Designing a nanobody against Mlr0862

The target is the Mlr0862 protein of an unclassified Aureimonas, or possibly one domain of it: MVKKGFETDATIDDQATSLAIEGLSFVASDTVLFNRFLRLTGLELENLRDAAGEPAFLAGVLDFIIGDETTLEEFAAHAGVRPQDVAAARRAFGTDYAESFS

The starting nanobody, numbered sequentially along its chain, is: QVQLQESGGGLVQAGGSLRLSCAASGGISNINIMGWFRQAPGKEREFVAASISDIDITYYADSVRGRFTISRDNAKNTVYLEMNSLKPEDTAVYYCAAITIDRRLLLLGEPSKFWGQGTQVTVSS

Predicted starting complex, target first:
């Protein structure tokens, strides 16, 4: 039996948060990757700082990295982790963002 | 290699303030992320705050948001943590961290993450 409690915002693993922040810097350090990230997420430079404050933003950064095999492998090597560790970090953000929409 | 020197730790009463600083020195000219982590006895190191220079964005752990402020002086390669409204739960060794992103260093197997030695912050009731 799974005991259901009301999910509250922002139960994010600190290690997952740290890895996602590193991922953002990794993407931002490459102009081509960063422009693609902005296009795919629909973000604009004008509102980037406000968007960056949301947990969904960091989850989106990890999704972007995971969605391209070459980017994922390069990031994982840079961060000193395995690609599956990046996937685990993404799961630590959970699906609360998607559930709040529905 | 990058060397990090923290200062500003100490003993303070609950509700008080401290300012930590961390100066980076060494041969690396670009440091993409500077930030702070902390470790209480018997616990894993946890994220506190980070500053990303590429896009000038800061992040804070939820437990410190609104009480701590990270700032950065890029000309001095120095990061600061202003800690206000301190609580006993903030007691920990605070570590400065620096991350550089350089694919050349990665190919050479050189470190891309650097840690300071830590500075003790103790908040008494």

The site is helical. The nanobody's CDR1 and CDR2 loops cover a largely nonpolar patch around the target's Ile21, Leu24, Leu48 and Ala52. CDR3 lies against the target's Phe26, Ala77 and His78, near the acidic Glu22 and Glu74. Every structure and every conclusion about binding here comes from computational prediction, not measurement.

Each round substitutes one or two nanobody residues in the incumbent, the best design so far, and compares the result with it.

Round 1 changes serine 112 to leucine in CDR3. The calculations indicate that this favors complex formation. The serine hydrogen-bonds to the backbone of the target's His78, whereas leucine packs against that residue. An exposed hydrogen bond competes with water, so covering the histidine with a nonpolar group may be worth more. Leu112 is carried forward.

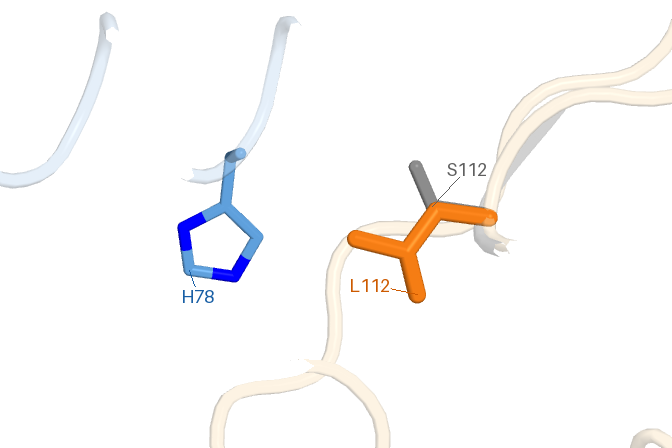
Serine 112 to leucine beside the target's His78, with the old side chain gray, the new one orange and target residues blue. The close-ups each come from a single predicted structure, whose polar contacts are dashed; a bond that most other predictions lack is treated as absent in the text.

Round 2 changes arginine 103 to isoleucine and leucine 106 to serine. The predicted outcome is a large loss of binding. In the incumbent, Arg103 forms a salt bridge with the target's Glu74, and Leu106 rests on its Ala77 and His78. The variant cannot be placed reliably, so its contacts are unknown. Losing either the charge or the nonpolar cover could be responsible, and neither substitution is kept.

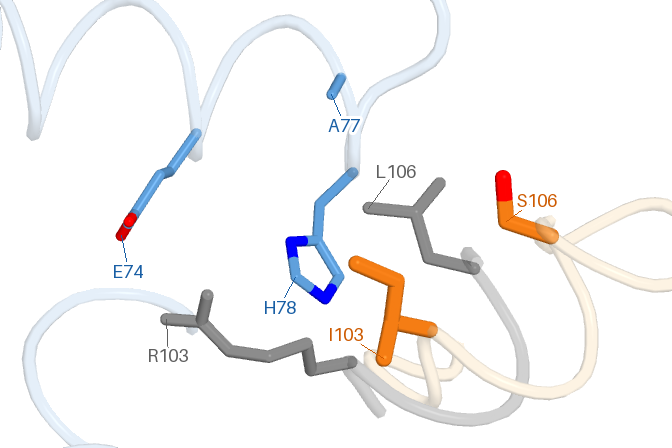
Arginine 103 to isoleucine and leucine 106 to serine, with the variant laid onto the earlier pose near the target's Glu74, Ala77 and His78.

Round 3 changes tyrosine 59 to methionine and isoleucine 101 to tyrosine. Applied to the incumbent, the pair is predicted to disfavor binding strongly. Tyr59 of CDR2 lies across the target's Ile21, Leu24, Ala52 and Leu58 and hydrogen-bonds to the Ala52 backbone. Methionine has neither its ring nor its hydroxyl. Ile101 of CDR3 sits against the target's Ser25, Phe26 and His78. Again no trustworthy pose emerges, so the two effects cannot be separated, and the incumbent stands.

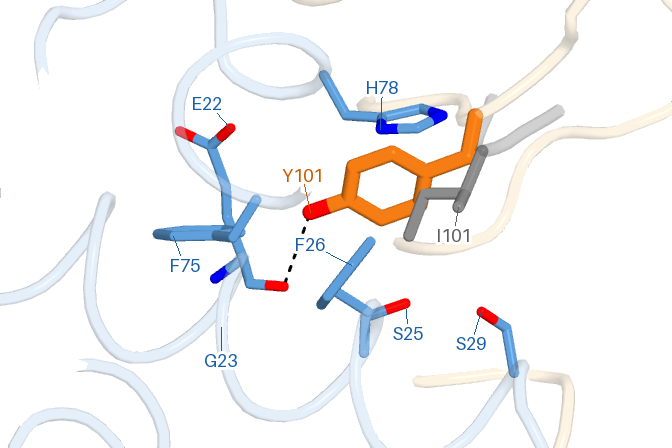
Isoleucine 101 to tyrosine among target residues including Glu22, Ser25, Phe26 and His78.

Round 4 changes arginine 103 to serine alone. Should this be adopted, the target is expected to be held far more weakly. The salt bridge to the target's Glu74 disappears, and serine finds no lasting partner. The nanobody also shifts, and its Tyr59 loses the hydrogen bond to the target's Ala52. A long, positive side chain here apparently helps to seat the whole binder, and Arg103 stays.

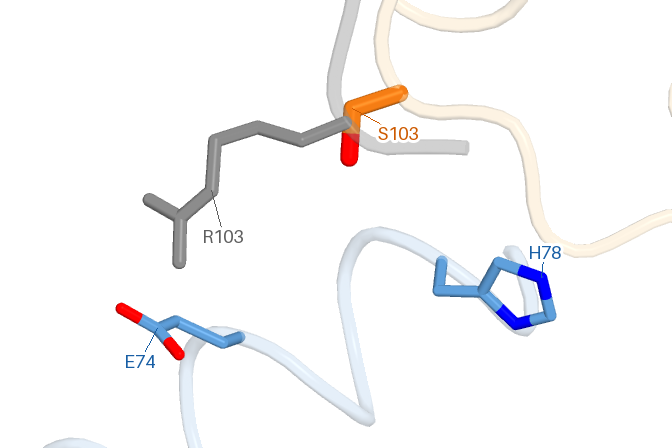
Arginine 103 to serine near the target's Glu74 and His78.

Round 5 changes isoleucine 101 to valine and leucine 106 to tyrosine. The calculations indicate that this disfavors complex formation. Both new side chains keep their predecessors' partners: the target's Ser25, Phe26 and His78 for valine, and its Ala77 and His78 for tyrosine. Elsewhere, the nanobody's Ala50 meets the target's Ile21, while the nanobody's Lys113 stops packing on the target's Ala79. Valine may fill its space less well, or tyrosine may fit awkwardly, but the contacts do not settle it. Both are dropped.

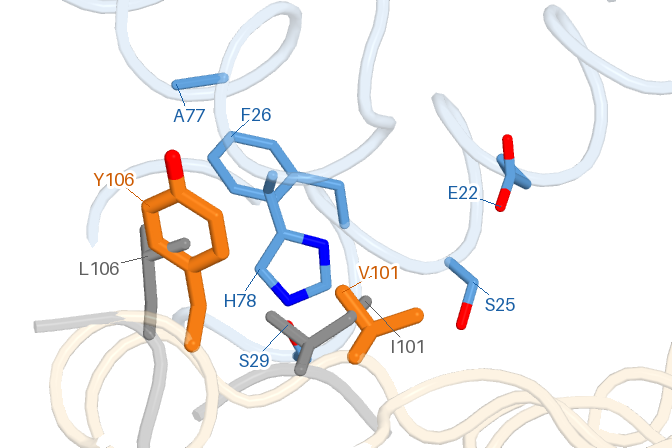
Isoleucine 101 to valine and leucine 106 to tyrosine near the target's Ser25, Phe26, Ala77 and His78.

Round 6 changes isoleucine 101 to asparagine and lysine 113 to serine. The computed outcome is a large loss of binding. Lys113 normally pairs with the target's Glu22, packs on its Ala79 and hydrogen-bonds to that alanine's backbone. The variant settles in a different pose, with Asn101 against the target's Leu45 and Leu48, and Ser113 bonded to the backbone of its Ser25 and Ser29. Removing a nonpolar contact and a salt bridge together probably leaves CDR3 poorly anchored. The incumbent is unchanged.

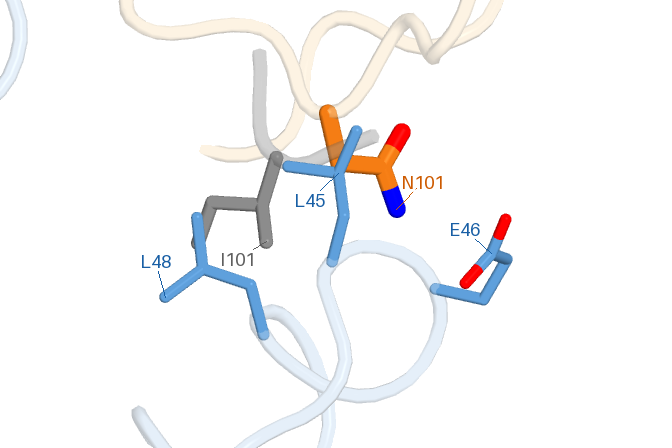
Isoleucine 101 to asparagine, with the old binder laid onto the new pose near the target's Leu45, Glu46 and Leu48.

Round 7 changes aspartate 102 to lysine and arginine 103 to histidine. In the model, the pair strongly disfavors binding. Either residue at 102 only grazes the target's His78. Histidine, shorter than arginine and mostly uncharged, loses the bridge to the target's Glu74, and the nanobody's Lys113 lets go of the target's Ala79. A positive charge next door evidently does not make up for Arg103, and both substitutions are discarded.

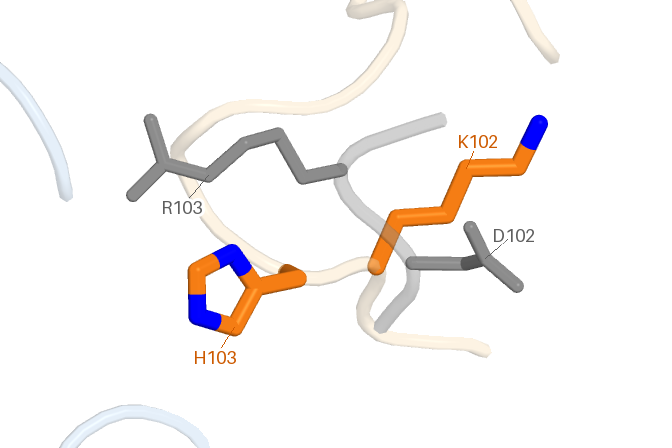
Aspartate 102 to lysine and arginine 103 to histidine, with the old binder laid onto the new pose and no target residue close enough to draw.

Round 8 changes isoleucine 101 to tyrosine and leucine 112 to glycine. With these adopted, the target is predicted to be held more weakly. Tyrosine keeps the packing on the target's Ser25, Phe26 and His78 and adds hydrogen bonds to its Glu22, so a ring can fit here. Glycine has no side chain to cover His78 and may loosen the loop. That could outweigh anything tyrosine offers, although neither effect is isolated. The incumbent remains.

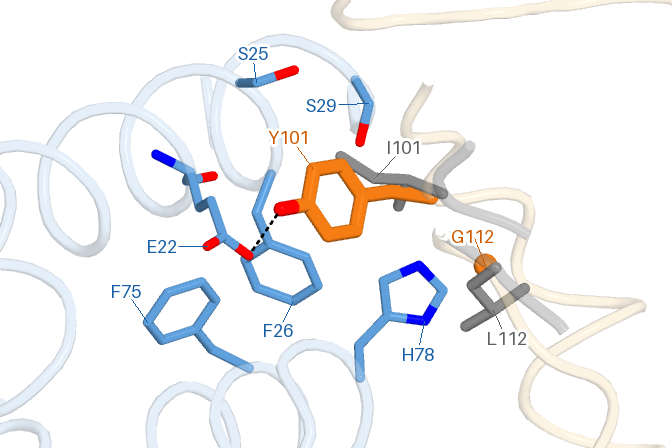
Isoleucine 101 to tyrosine and leucine 112 to glycine near the target's Glu22, Ser25, Phe26 and His78.

Round 9 changes threonine 58 to glutamate and isoleucine 101 to asparagine. The calculations indicate that this strongly disfavors complex formation. Glu58 of CDR2 gains a salt bridge to the target's Arg49, where threonine has no steady contact. Asn101 touches and hydrogen-bonds to the target's His78 but leaves its Ser25 and Phe26, and the nanobody's Lys113 again stops packing on the target's Ala79. The new polar bonds seem a poor exchange for the lost packing, and the pair is set aside.

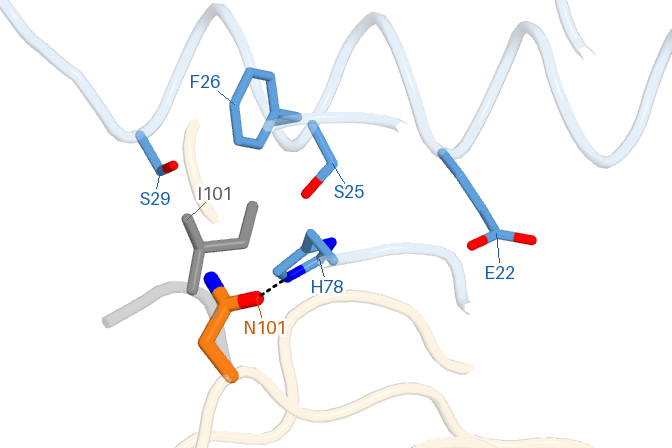
Isoleucine 101 to asparagine near the target's Glu22, Ser25, Phe26 and His78.

Round 10 changes arginine 103 to threonine and leucine 112 to phenylalanine. The predicted outcome is a large loss of binding. Threonine cannot replace the salt bridge to the target's Glu74, and without a dependable pose we cannot tell whether phenylalanine covers the target's His78 as leucine does. Round 4 suggests that losing arginine could suffice, so we learn little about Phe112. Neither is retained.

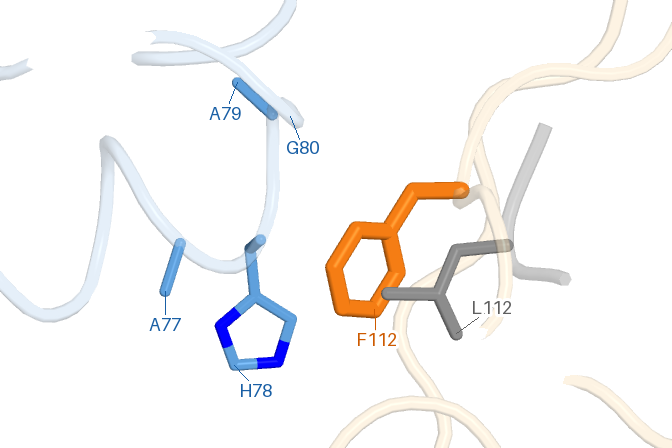
Leucine 112 to phenylalanine, with the variant laid onto the earlier pose near the target's Ala77, His78 and Ala79.

Round 11 changes asparagine 30 to arginine and isoleucine 33 to leucine, both in CDR1. Applied to the incumbent, they are predicted to favor binding. Arg30 brushes the target's Ser29, where asparagine has no steady contact, and Leu33 keeps isoleucine's packing on the target's Ile21, Glu22 and Ser25. The nanobody's Asn32 gains a backbone hydrogen bond to that Ser25, while its Ile57 loses contact with the target's Arg49. The loop may sit better, or the added charge may suit this acidic target. Both substitutions join the incumbent.

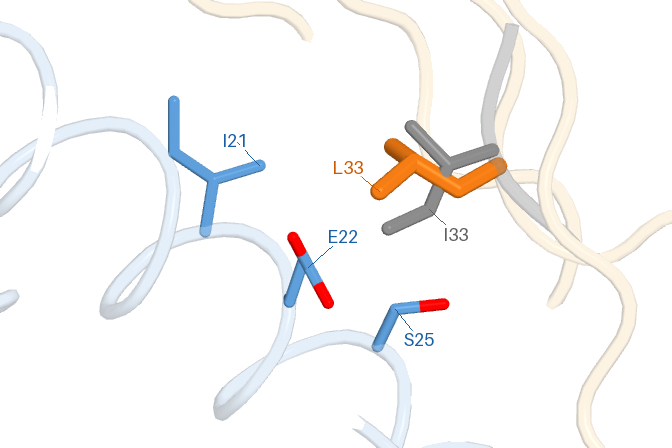
Isoleucine 33 to leucine against the target's Ile21, Glu22 and Ser25.

Round 12 changes isoleucine 99 to methionine and leucine 106 to isoleucine. Should they be adopted, the target is expected to be held more weakly. Methionine packs on the target's Glu22 just as isoleucine does. Ile106 retains the target's His78 but loses its Ala77, perhaps because isoleucine branches closer to the backbone than leucine. That is the visible difference, though methionine may contribute too. The incumbent stands.

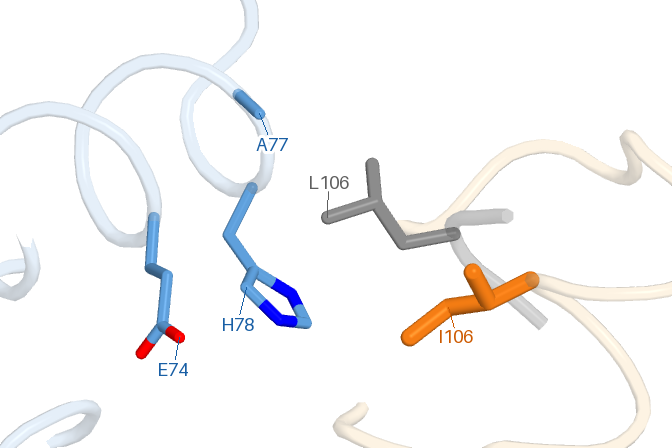
Leucine 106 to isoleucine near the target's Glu74, Ala77 and His78.

Round 13 changes isoleucine 57 to threonine in CDR2. The calculations indicate that this disfavors complex formation. Isoleucine packs on the target's Leu48 and Ala52, whereas threonine only skims its Leu24, Arg49 and Ala52. Both side chains are branched, but threonine is smaller and carries a hydroxyl, so this patch probably needs nonpolar bulk. Ile57 is kept.

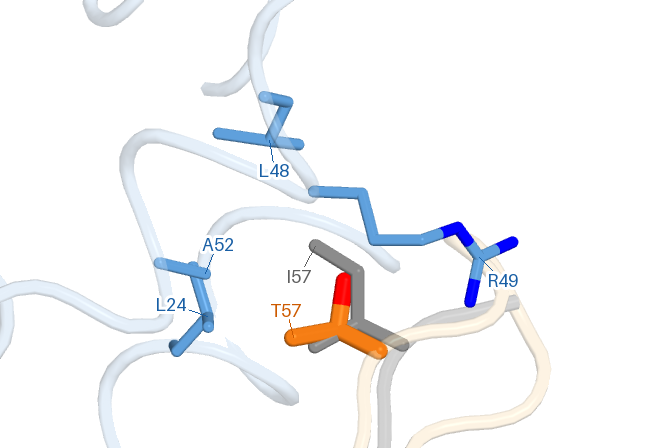
Isoleucine 57 to threonine near the target's Leu24, Leu48, Arg49 and Ala52.

Round 14 changes isoleucine 99 to valine and isoleucine 101 to phenylalanine. The computed outcome is a gain in binding. Val99 retreats to a light touch on the target's Glu22. Phe101 meets the same target residues as isoleucine does in the incumbent, namely Ser25, Phe26, Ser29 and His78. The ring plausibly fills this space more completely, and the smaller valine may make room for it, but neither can be credited alone. Both are carried forward.

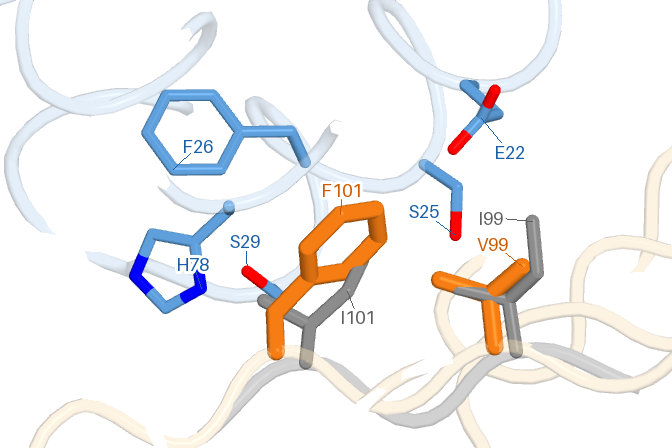
Isoleucine 99 to valine and isoleucine 101 to phenylalanine near the target's Glu22, Ser25, Phe26, Ser29 and His78.

Round 15 changes valine 99 to glutamine and phenylalanine 101 to alanine. Applied to the incumbent, the pair is predicted to disfavor binding. Glutamine packs on and hydrogen-bonds to the target's Glu22 and His78. Alanine, however, loses the target's Ser25 and Phe26 and scarcely reaches its Ser29 and His78, and the nanobody's Leu106 also comes off His78. As in round 9, extra hydrogen bonds do not appear to repay lost packing. Val99 and Phe101 stay.

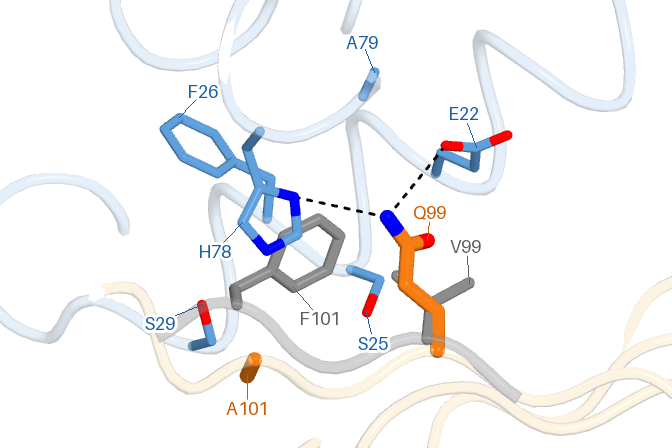
Valine 99 to glutamine and phenylalanine 101 to alanine near the target's Glu22, Ser25, Phe26 and His78.

Round 16 changes arginine 103 to lysine. With this adopted, the target is predicted to be held about equally tightly. Lysine makes no salt bridge to the target's Glu74 and only grazes its His78. Set beside the earlier replacements, this suggests that a long, positive side chain matters more than the particular bridge, though the intervening substitutions may also cushion the loss. The incumbent keeps Arg103.

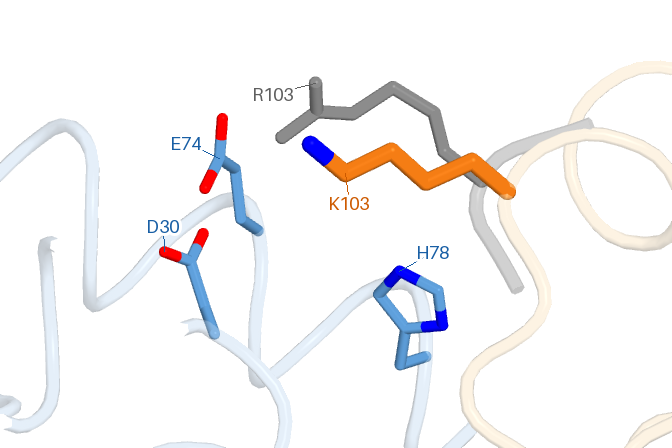
Arginine 103 to lysine near the target's Asp30, Glu74 and His78.

The best design overall is the one from round 14: QVQLQESGGGLVQAGGSLRLSCAASGGISRINLMGWFRQAPGKEREFVAASISDIDITYYADSVRGRFTISRDNAKNTVYLEMNSLKPEDTAVYYCAAVTFDRRLLLLGEPLKFWGQGTQVTVSS

It differs from the start by Arg30, Leu33, Val99, Phe101 and Leu112. Its predicted binding is far better, and its interface is modelled with confidence.

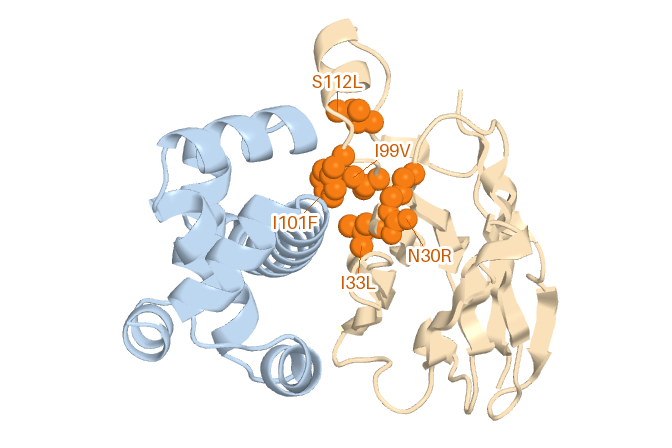
The whole final complex, with the target pale blue, the binder pale orange and side chains that differ from the start as orange spheres.

Against this target, the predictions favor nonpolar cover of two patches, with positive charge alongside. On the patch around the target's Ile21, Leu24, Leu48 and Ala52, the nanobody uses Leu33, Ile52, Ile55, Ile57 and Tyr59, and its Asp56 pairs with the target's Arg49 nearby. Of these, only Ile57 is tested alone, and it is favored over the smaller, polar threonine. Around the target's Phe26 and His78, the predictions favor a large nonpolar residue at nanobody position 101, best seen as phenylalanine paired with Val99, together with leucines at 106 and 112.

Position 103 appears to need arginine or lysine near the target's Glu74, and Lys113 is worth preserving opposite the target's Glu22. The predictions count against uncharged residues at 103, against small residues or asparagine at 101, and against stripping the side chain from 112, although most of that evidence comes from paired substitutions. They also discourage giving up packing at position 101 in return for new hydrogen bonds or salt bridges.